Target, methylated-DNA--protein-cysteine methyltransferase from Bacteroidota: MVITHIETPLGKMRAAATDEGICLFDFEGRRMMDKIMNRLQAHAGEEIEEGEHFHFKTLEKQINEYFNGERKEFDLPLHLIGTAFQKKVWEGLLTIPYGETRSYKQQSIFLGDVKAIRAVAGANGENGIAIIVPCHRVIGENGNLTGYGGGLPKKKWLLEHEAKHSGKGQGLLFN

Starting nanobody (VHH), numbered sequentially along the chain: QVQLVESGGGLVQPGRSLRLSCAASGYTFGVHVMAWYRQAPGKQRELVASIFGSGSTNYADSVKGRFTISRDNGKNTVYLQMNSLKPEDTAVYYCNVAGTAYWGQGTQVTVSS

Folding the sequences together gives this model.
């Protein structure tokens, strides 16, 4: 497992990869980064060091295209590291289309357990692959942004960026 | 670059079985939810079944107990086993990477005497 950093319009992001795929892509200084890194460290079983990887080249290209409004779907290998429940929730996030949103209740129903809303929200917050695994697309039932590991201004920016480039609705605002 | 190819459709009598396949290329699909949809003439496209990368499955009520979705990530392929086919199962069946614009071209299933 190797680590690098990628500059984006929303700031510096940390990325990690195994040969299987990208296992981390998240904002430097996000809330609870230490918990995410502890999970990766436990999986690796060895110290995670800076290095090069082919997956980082693909990631950097695709994320630049995303921020330019040119890419709506990501096409790179992902290595989801977490519990079986966490992986199911993150896989479910990948079903939310670009420029669309889903409530926490709707996500829980999609996952087959409407009573698991708090557990689903917890797993969303522990997503280590920001943007690509689109936890920013899950919002409150009334349209409130509620929470985001990188902070609500970044969540709002991502949602407005996607709405603008999807051709959906004029002047969509998220509060 | 991303290509989904469905196969296994055809004309069958009621009560018979068919197995559909969808092979993907140009896409690493091990963590993605794969789905089968169908569209009968003059009707909206409807979700038939979906399968998570982790193996969890979901089915439309109209096909529960008769259809089985499965996947082989090593072959980048998803399957739909359709048993006890009924005339109302007649439709074009589409494979989709859920949440994306990646769709197959469709395969026709016709259930008729």
């Amino acid at each position: 497992m190797v680590i690098t950093h990628i500059e984006t319009p929303l700031g510096k992001m940390r990325a990690a990869a195994t040969d299987e795929g990208i296992c981390l892509f998240d904002f430097e200084g996000r809330r609870m980064m230490d918990k995410i890194m502890n999970r990766l460290q436990a999986h690796a079983g060895e110290e995670i060091e800076e290095g090069e990887h082919f997956h980082f080249k693909t990631l950097e290209k695709q994320i630049n295209e995303y921020f330019n409004g040119e890419r709506k779907e990501f096409d790179l290998p992902l290595h989801l590291i977490g519990t079986a429940f966490q992986k199911k929730v993150w896989e479910g996030l990948l079903t939310i289309p670009y420029g669309e949103t889903r409530s926490y209740k709707q996500q829980s129903i999609f996952l087959g357990d409407v009573k698991a809303i708090r557990a689903v929200a917890g797993a969303n917050g522990e997503n280590g692959i920001a943007i690509i695994v689109p936890c920013h697309r899950v919002i409150g039932e009334n349209g409130n942004l509620t929470g985001y590991g990188g902070g609500l201004p970044k969540k709002k920016w991502l949602l407005e960026h996607e709405a603008k480039h999807s051709g959906k609705g004029q002047g969509l605002l998220f509060n | 670059q991303v290509q989904l190819v469905e196969s296994g459709g055809g004309l069958v009598q009621p009560g018979r079985s068919l197995r559909l396949s969808c092979a993907a290329s140009g896409y690493t699909f091990g963590v993605h939810v794969m789905a089968w949809y169908r569209q009968a003439p003059g009707k909206q496209r409807e979700l038939v079944a979906s399968i998570f990368g982790s193996g969890s499955t979901n089915y439309a009520d109209s096909v529960k107990g008769r259809f089985t979705i499965s996947r082989d990530n090593g072959k980048n392929t998803v399957y739909l086993q359709m048993n006890s086919l009924k005339p109302e199962d007649t439709a074009v069946y589409y494979c989709n990477v859920a949440g994306t614009a990646y769709w197959g071209q469709g395969t026709q299933v016709t259930v008729s005497s």

The site combines target loops, including E73 to L80, with a helical surface bearing K88, E91, L94, T95, F110 and L111. In the binder's CDR1, Y27 rests on target D75, and V31 and V33 cover L78, L80, E91 and T95. In CDR2, F52 lies against target K88, E91, F110 and L111, G53 and S54 hydrogen-bond to E91, and S56 touches K88. In CDR3, A98 meets target T95, while T100, A101 and Y102 gather around E73.

All structures and outcomes here are predictions, with no affinity measurements behind them. Each mutant is built on the template, the best design so far, and compared with it.

The first mutant is G99R/A101D, and it is predicted to bind far more loosely than the template. In the template, G99 grazes target L94 to P97 and the A101 backbone bonds to E73. The mutant cannot be placed reliably, so crowding at 99 and repulsion between D101 and target E73 are only possible causes.

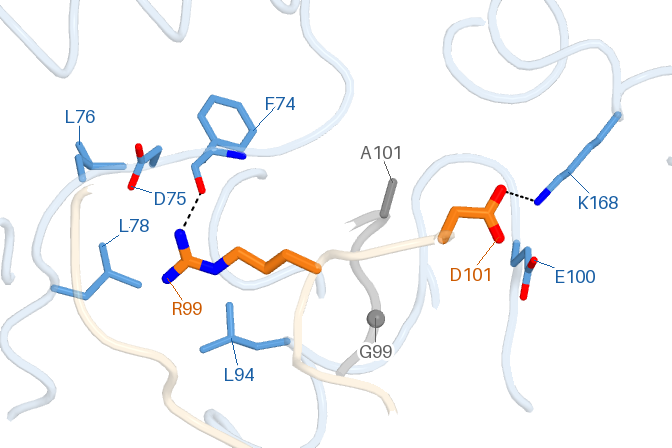
G99R/A101D, with old side chains in gray, new ones in orange, and target residues including F74, L94 and E100 in blue. Here and below, any dashes link polar atoms that lie close in one sampled model; a bond that most other predictions lack is treated as absent in the text.

The model says G53R/A101K/Y102K weakens the interface. K101 and K102 form salt bridges with target E100 and E73, but K101 also approaches the like-charged target K168, and position 53 loses its bond to E91. The binder shifts, gaining contact with target D75 while V31 leaves L78 and L80. The new charge pairs apparently do not cover these costs.

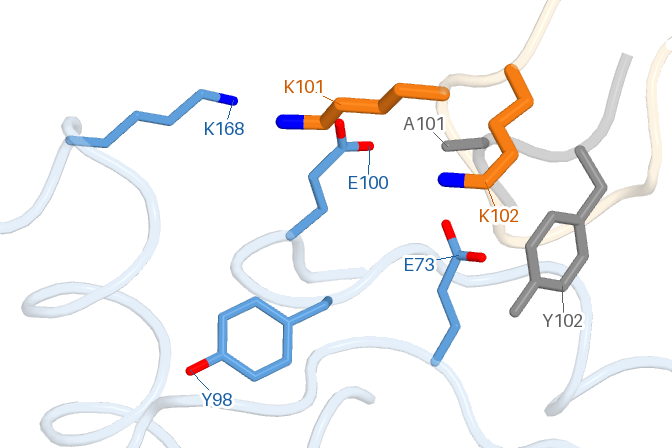
A101K/Y102K with target E73, Y98, E100 and K168.

S56R/A101T greatly weakens predicted binding. S56 originally touches target K88, so an arginine there may be repelled. No dependable arrangement of the complex emerges, however, and the threonine could also contribute.

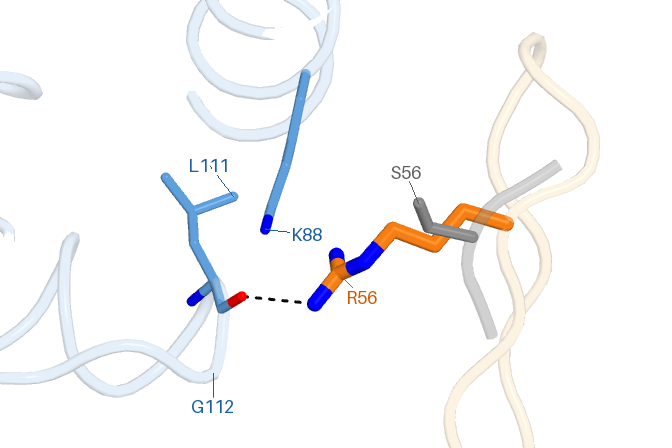
S56R with target K88, L111 and G112.

With G53K/G99Y/A101R, the expected result is a much looser binder. Large side chains replace very small residues that face target E91, L94 and E73, respectively. Lack of room is plausible, though there is no trustworthy pose to check it against.

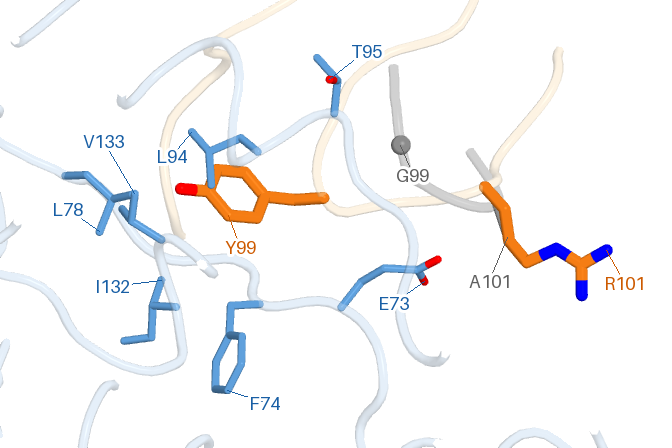
A101R/G99Y laid onto the template's pose, with target residues including E73, F74, L94 and T95.

In the model, H32R/A101S strengthens the interface. Where H32 in CDR1 only brushes target L94, arginine lies against it and hydrogen-bonds to the F74 backbone. S101 keeps the backbone bond to target E73 and adds one through its hydroxyl. Each replacement supplies a donor for a target oxygen, and either may account for the gain. This mutant becomes the template.

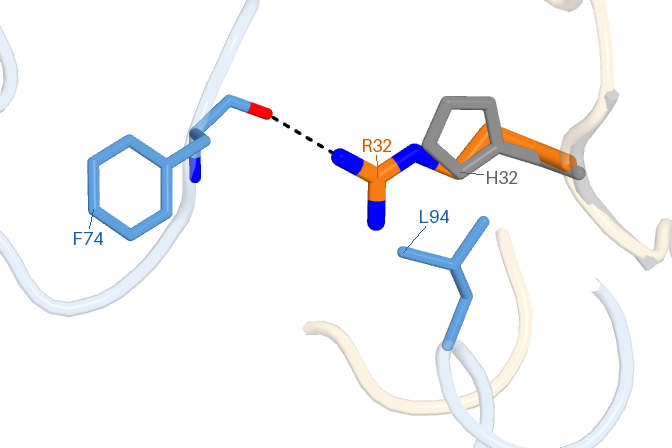
H32R with target F74 and L94.

F52R/S101N sharply lowers computed affinity. R52 still touches target K88 but gives up the ring's packing on E91, F110 and L111. N101 loses the serine's bonds to target E73, and the G53 bond to E91 also goes. With both CDR2 and CDR3 disturbed, neither replacement can take the blame alone.

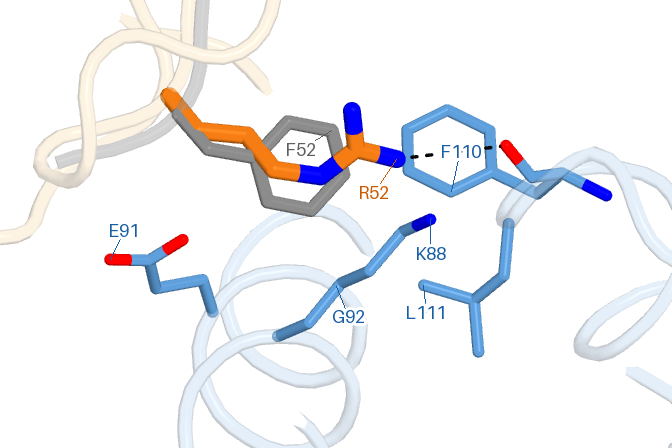
F52R with target K88, E91, F110 and L111.

The next mutant, G53R/S101N, is predicted to hold the target far less tightly. N101 retains only the backbone bond to target E73. R53 hardly reaches target E91, and the bonds from binder positions 53 and 54 to that glutamate disappear. An opposite charge seems a poor substitute for a loop that fits closely around the carboxylate.

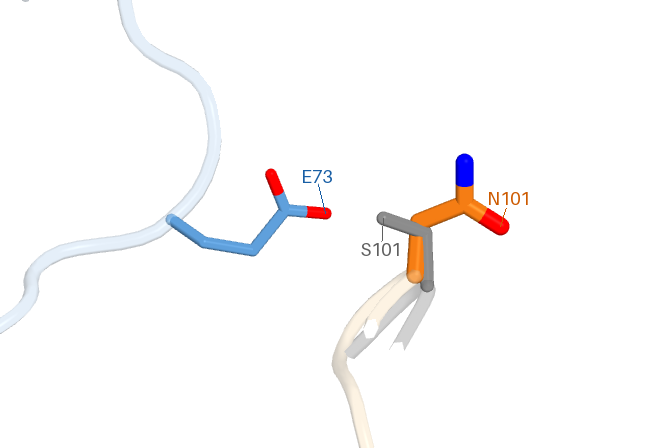
S101N with target E73.

Modelling V31F/R32H/G53N gives a much weaker interface. F31 loses valine's hold on target L78 and L80, H32 touches L78 and L94 but makes no bond to F74, and N53 no longer bonds to E91. Fresh contacts from binder T28 to D75 and from F52 to G92 evidently fall short of compensating.

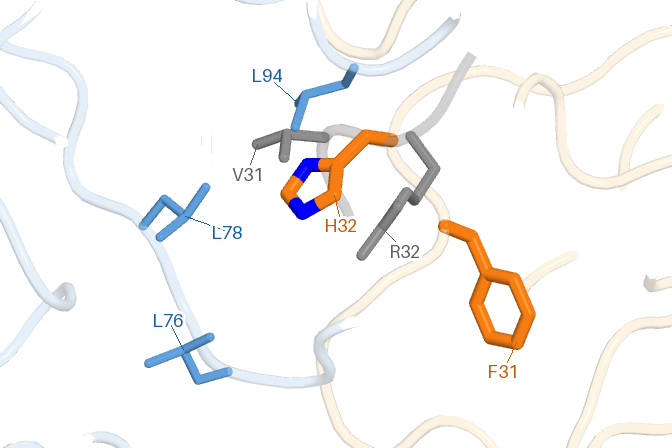
V31F/R32H, with the old binder laid onto the new pose, beside target L76, L78 and L94.

F52V/N58R strongly reduces predicted binding. R58 gains packing and a hydrogen bond at target F110, but V52 reaches only E91, leaving K88, F110 and L111. Loss of the broad aromatic surface is the likelier cause, although the replacements are not tested separately.

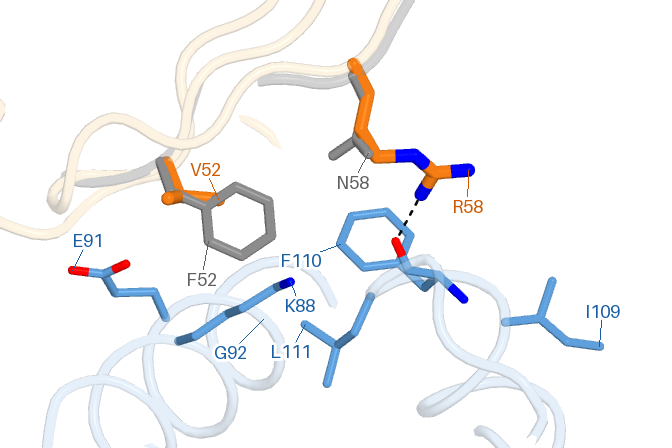
F52V/N58R with target K88, E91, F110 and L111.

For R32M/G53H, the prediction is a far looser binder. H53 preserves the backbone bond to target E91, whereas M32 makes no lasting contact, losing F74 and L94. This suggests that a long nonpolar chain cannot stand in for arginine, though the bulk of histidine may matter too.

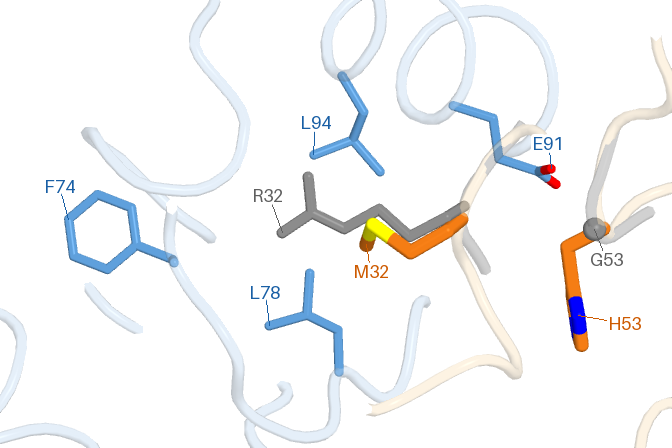
R32M/G53H with target F74, L78, E91 and L94.

According to the model, F52Y/G53S/N58H leaves the interface about as strong as before. Y52 keeps the ring's packing except on target F110. The S53 hydroxyl bonds to target E91 as S54 lets go of it, and H58 has no stable partner. Gains and losses appear to balance, and the template is unchanged.

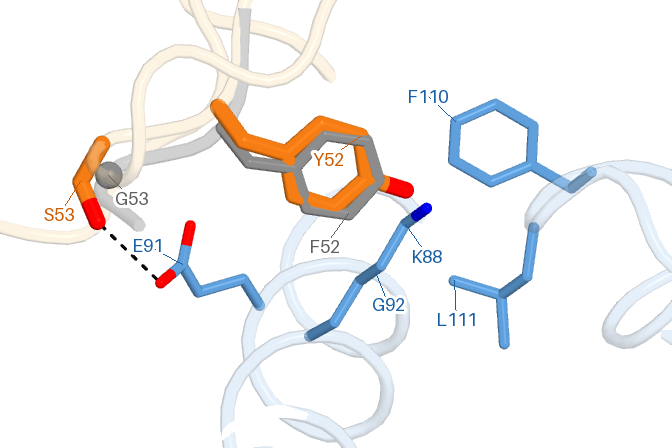
F52Y/G53S with target K88, E91, F110 and L111.

R32I/G53S/S56A cuts expected affinity steeply. S53 again takes over target E91 from S54, an exchange tolerated in the previous mutant. Suspicion therefore falls on the short, branched I32, which loses target F74 and L94, and on A56, which now only skims K88.

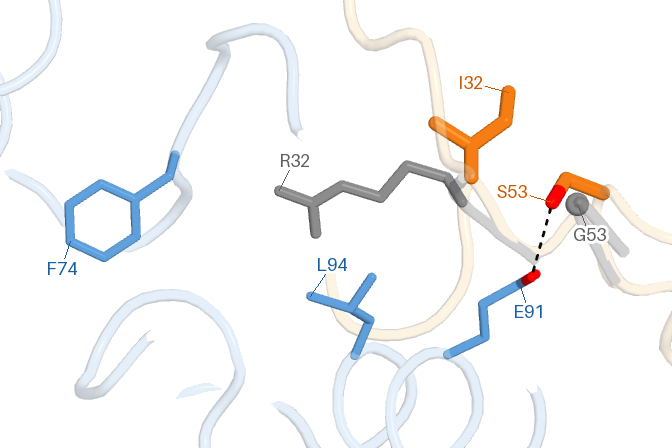
R32I/G53S with target F74, E91 and L94.

S54A/G99A yields a binder computed to be looser than the template. A54 has no hydroxyl and loses the backbone bond to target E91 as well. A99 settles against target L94 and T95, bonding backbone to backbone with L94. The binder shifts, however, and CDR1 trades its V31 packing on target L78 and L80 for different contacts with D75, so the local gain may come at a cost elsewhere.

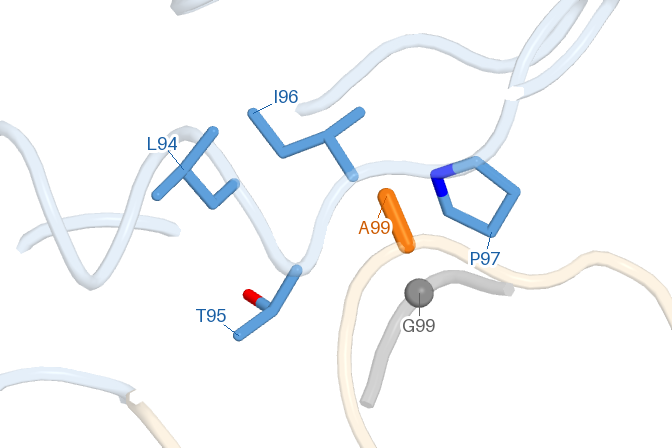
G99A with target L94, T95, I96 and P97.

The model has V31F/F52Y/S56E weakening the interface severely. It finds no reliable pose, so contacts cannot explain the result. Y52 has already appeared in a neutral mutant and F31 in a poor one, which points tentatively to position 31 without clearing E56.

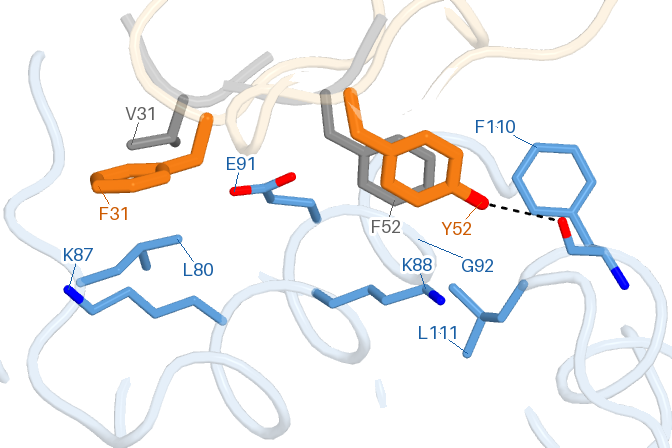
F52Y/V31F with target residues including L80, K88, E91 and F110.

Y27T/G53S/S56D strengthens predicted binding. D56 keeps serine's contact with target K88 and adds a salt bridge, while S53 replaces S54 as the partner of E91. T27 largely releases target D75, and neighbouring T28 engages the L76 backbone and P77, while binder T100 leaves E73. The charge pair is an attractive explanation, but no mutant isolates it. All three replacements enter the template.

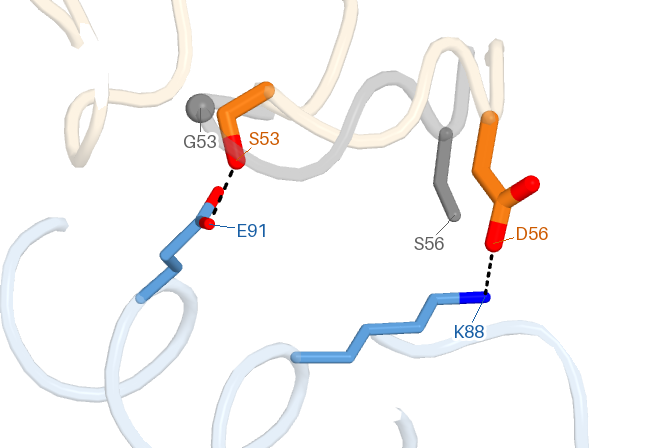
G53S/S56D with target K88 and E91.

The mutant T57A/A98K is expected to bind more tightly than this template. K98 keeps alanine's contact with target T95 and extends to F110, although binder T28 slips off P77. Position 57 has no persistent contact before or after. The lysine forms no salt bridge, so its reach may be what helps, though an indirect effect of A57 remains possible. Both replacements are carried forward.

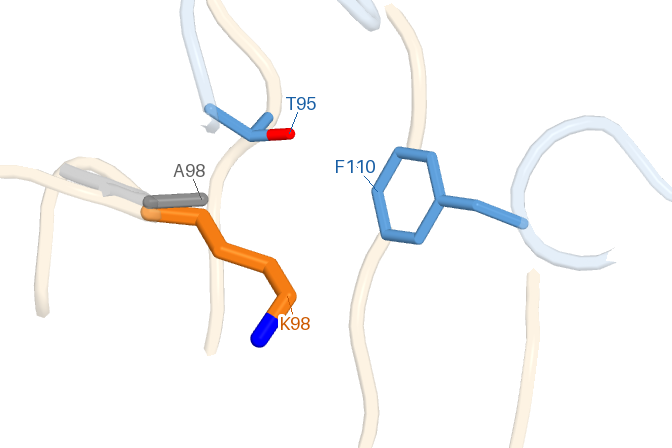
A98K with target T95 and F110.

The model says G30S/Y102N leaves interface strength roughly unchanged. Both positions are peripheral before and after, with 30 near target E91 and 102 near E73. The R32 bond to target F74 disappears without an evident penalty, so that bond alone probably does not explain the preference for arginine. The template stays as it is.

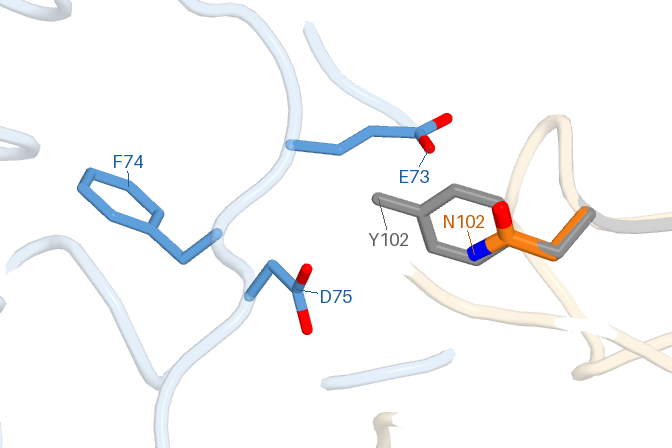
Y102N with target E73, F74 and D75.

The best design carries Y27T/H32R/G53S/S56D/T57A/A98K/A101S. Its interface is confidently modelled, and it is predicted to bind far better than the starting nanobody.

Final sequence: QVQLVESGGGLVQPGRSLRLSCAASGTTFGVRVMAWYRQAPGKQRELVASIFSSGDANYADSVKGRFTISRDNGKNTVYLQMNSLKPEDTAVYYCNVKGTSYWGQGTQVTVSS

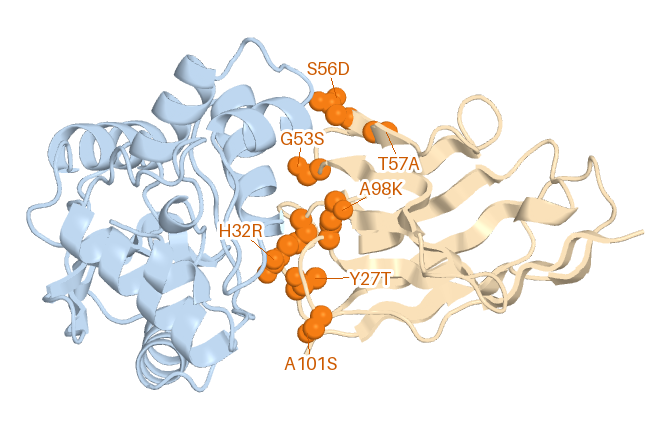
The final complex, with the target in pale blue, the binder in pale orange and side chains that differ from the start as orange spheres.

Against the target's helices, the predictions favor an aromatic ring at binder position 52 spanning K88, E91, F110 and L111, a small residue such as serine at 53 bonding to E91, and aspartate at 56 pairing with K88. Binder V33 covers E91 and T95, and a long side chain, here lysine, at 98 reaches across T95 and F110. Against the target's loop, they favor valine at binder position 31 beside L80, arginine at 32 near F74, and serine at 101 bonding to E73.

The predictions disfavor mutants that remove the ring at 52, replace R32, put phenylalanine at 31, enlarge G99, or go beyond serine in size at 53 or 101. Simply adding positive charge near the target's glutamates brings no predicted benefit. Because every mutant combines replacements, these preferences are inferences from recurring patterns and contacts.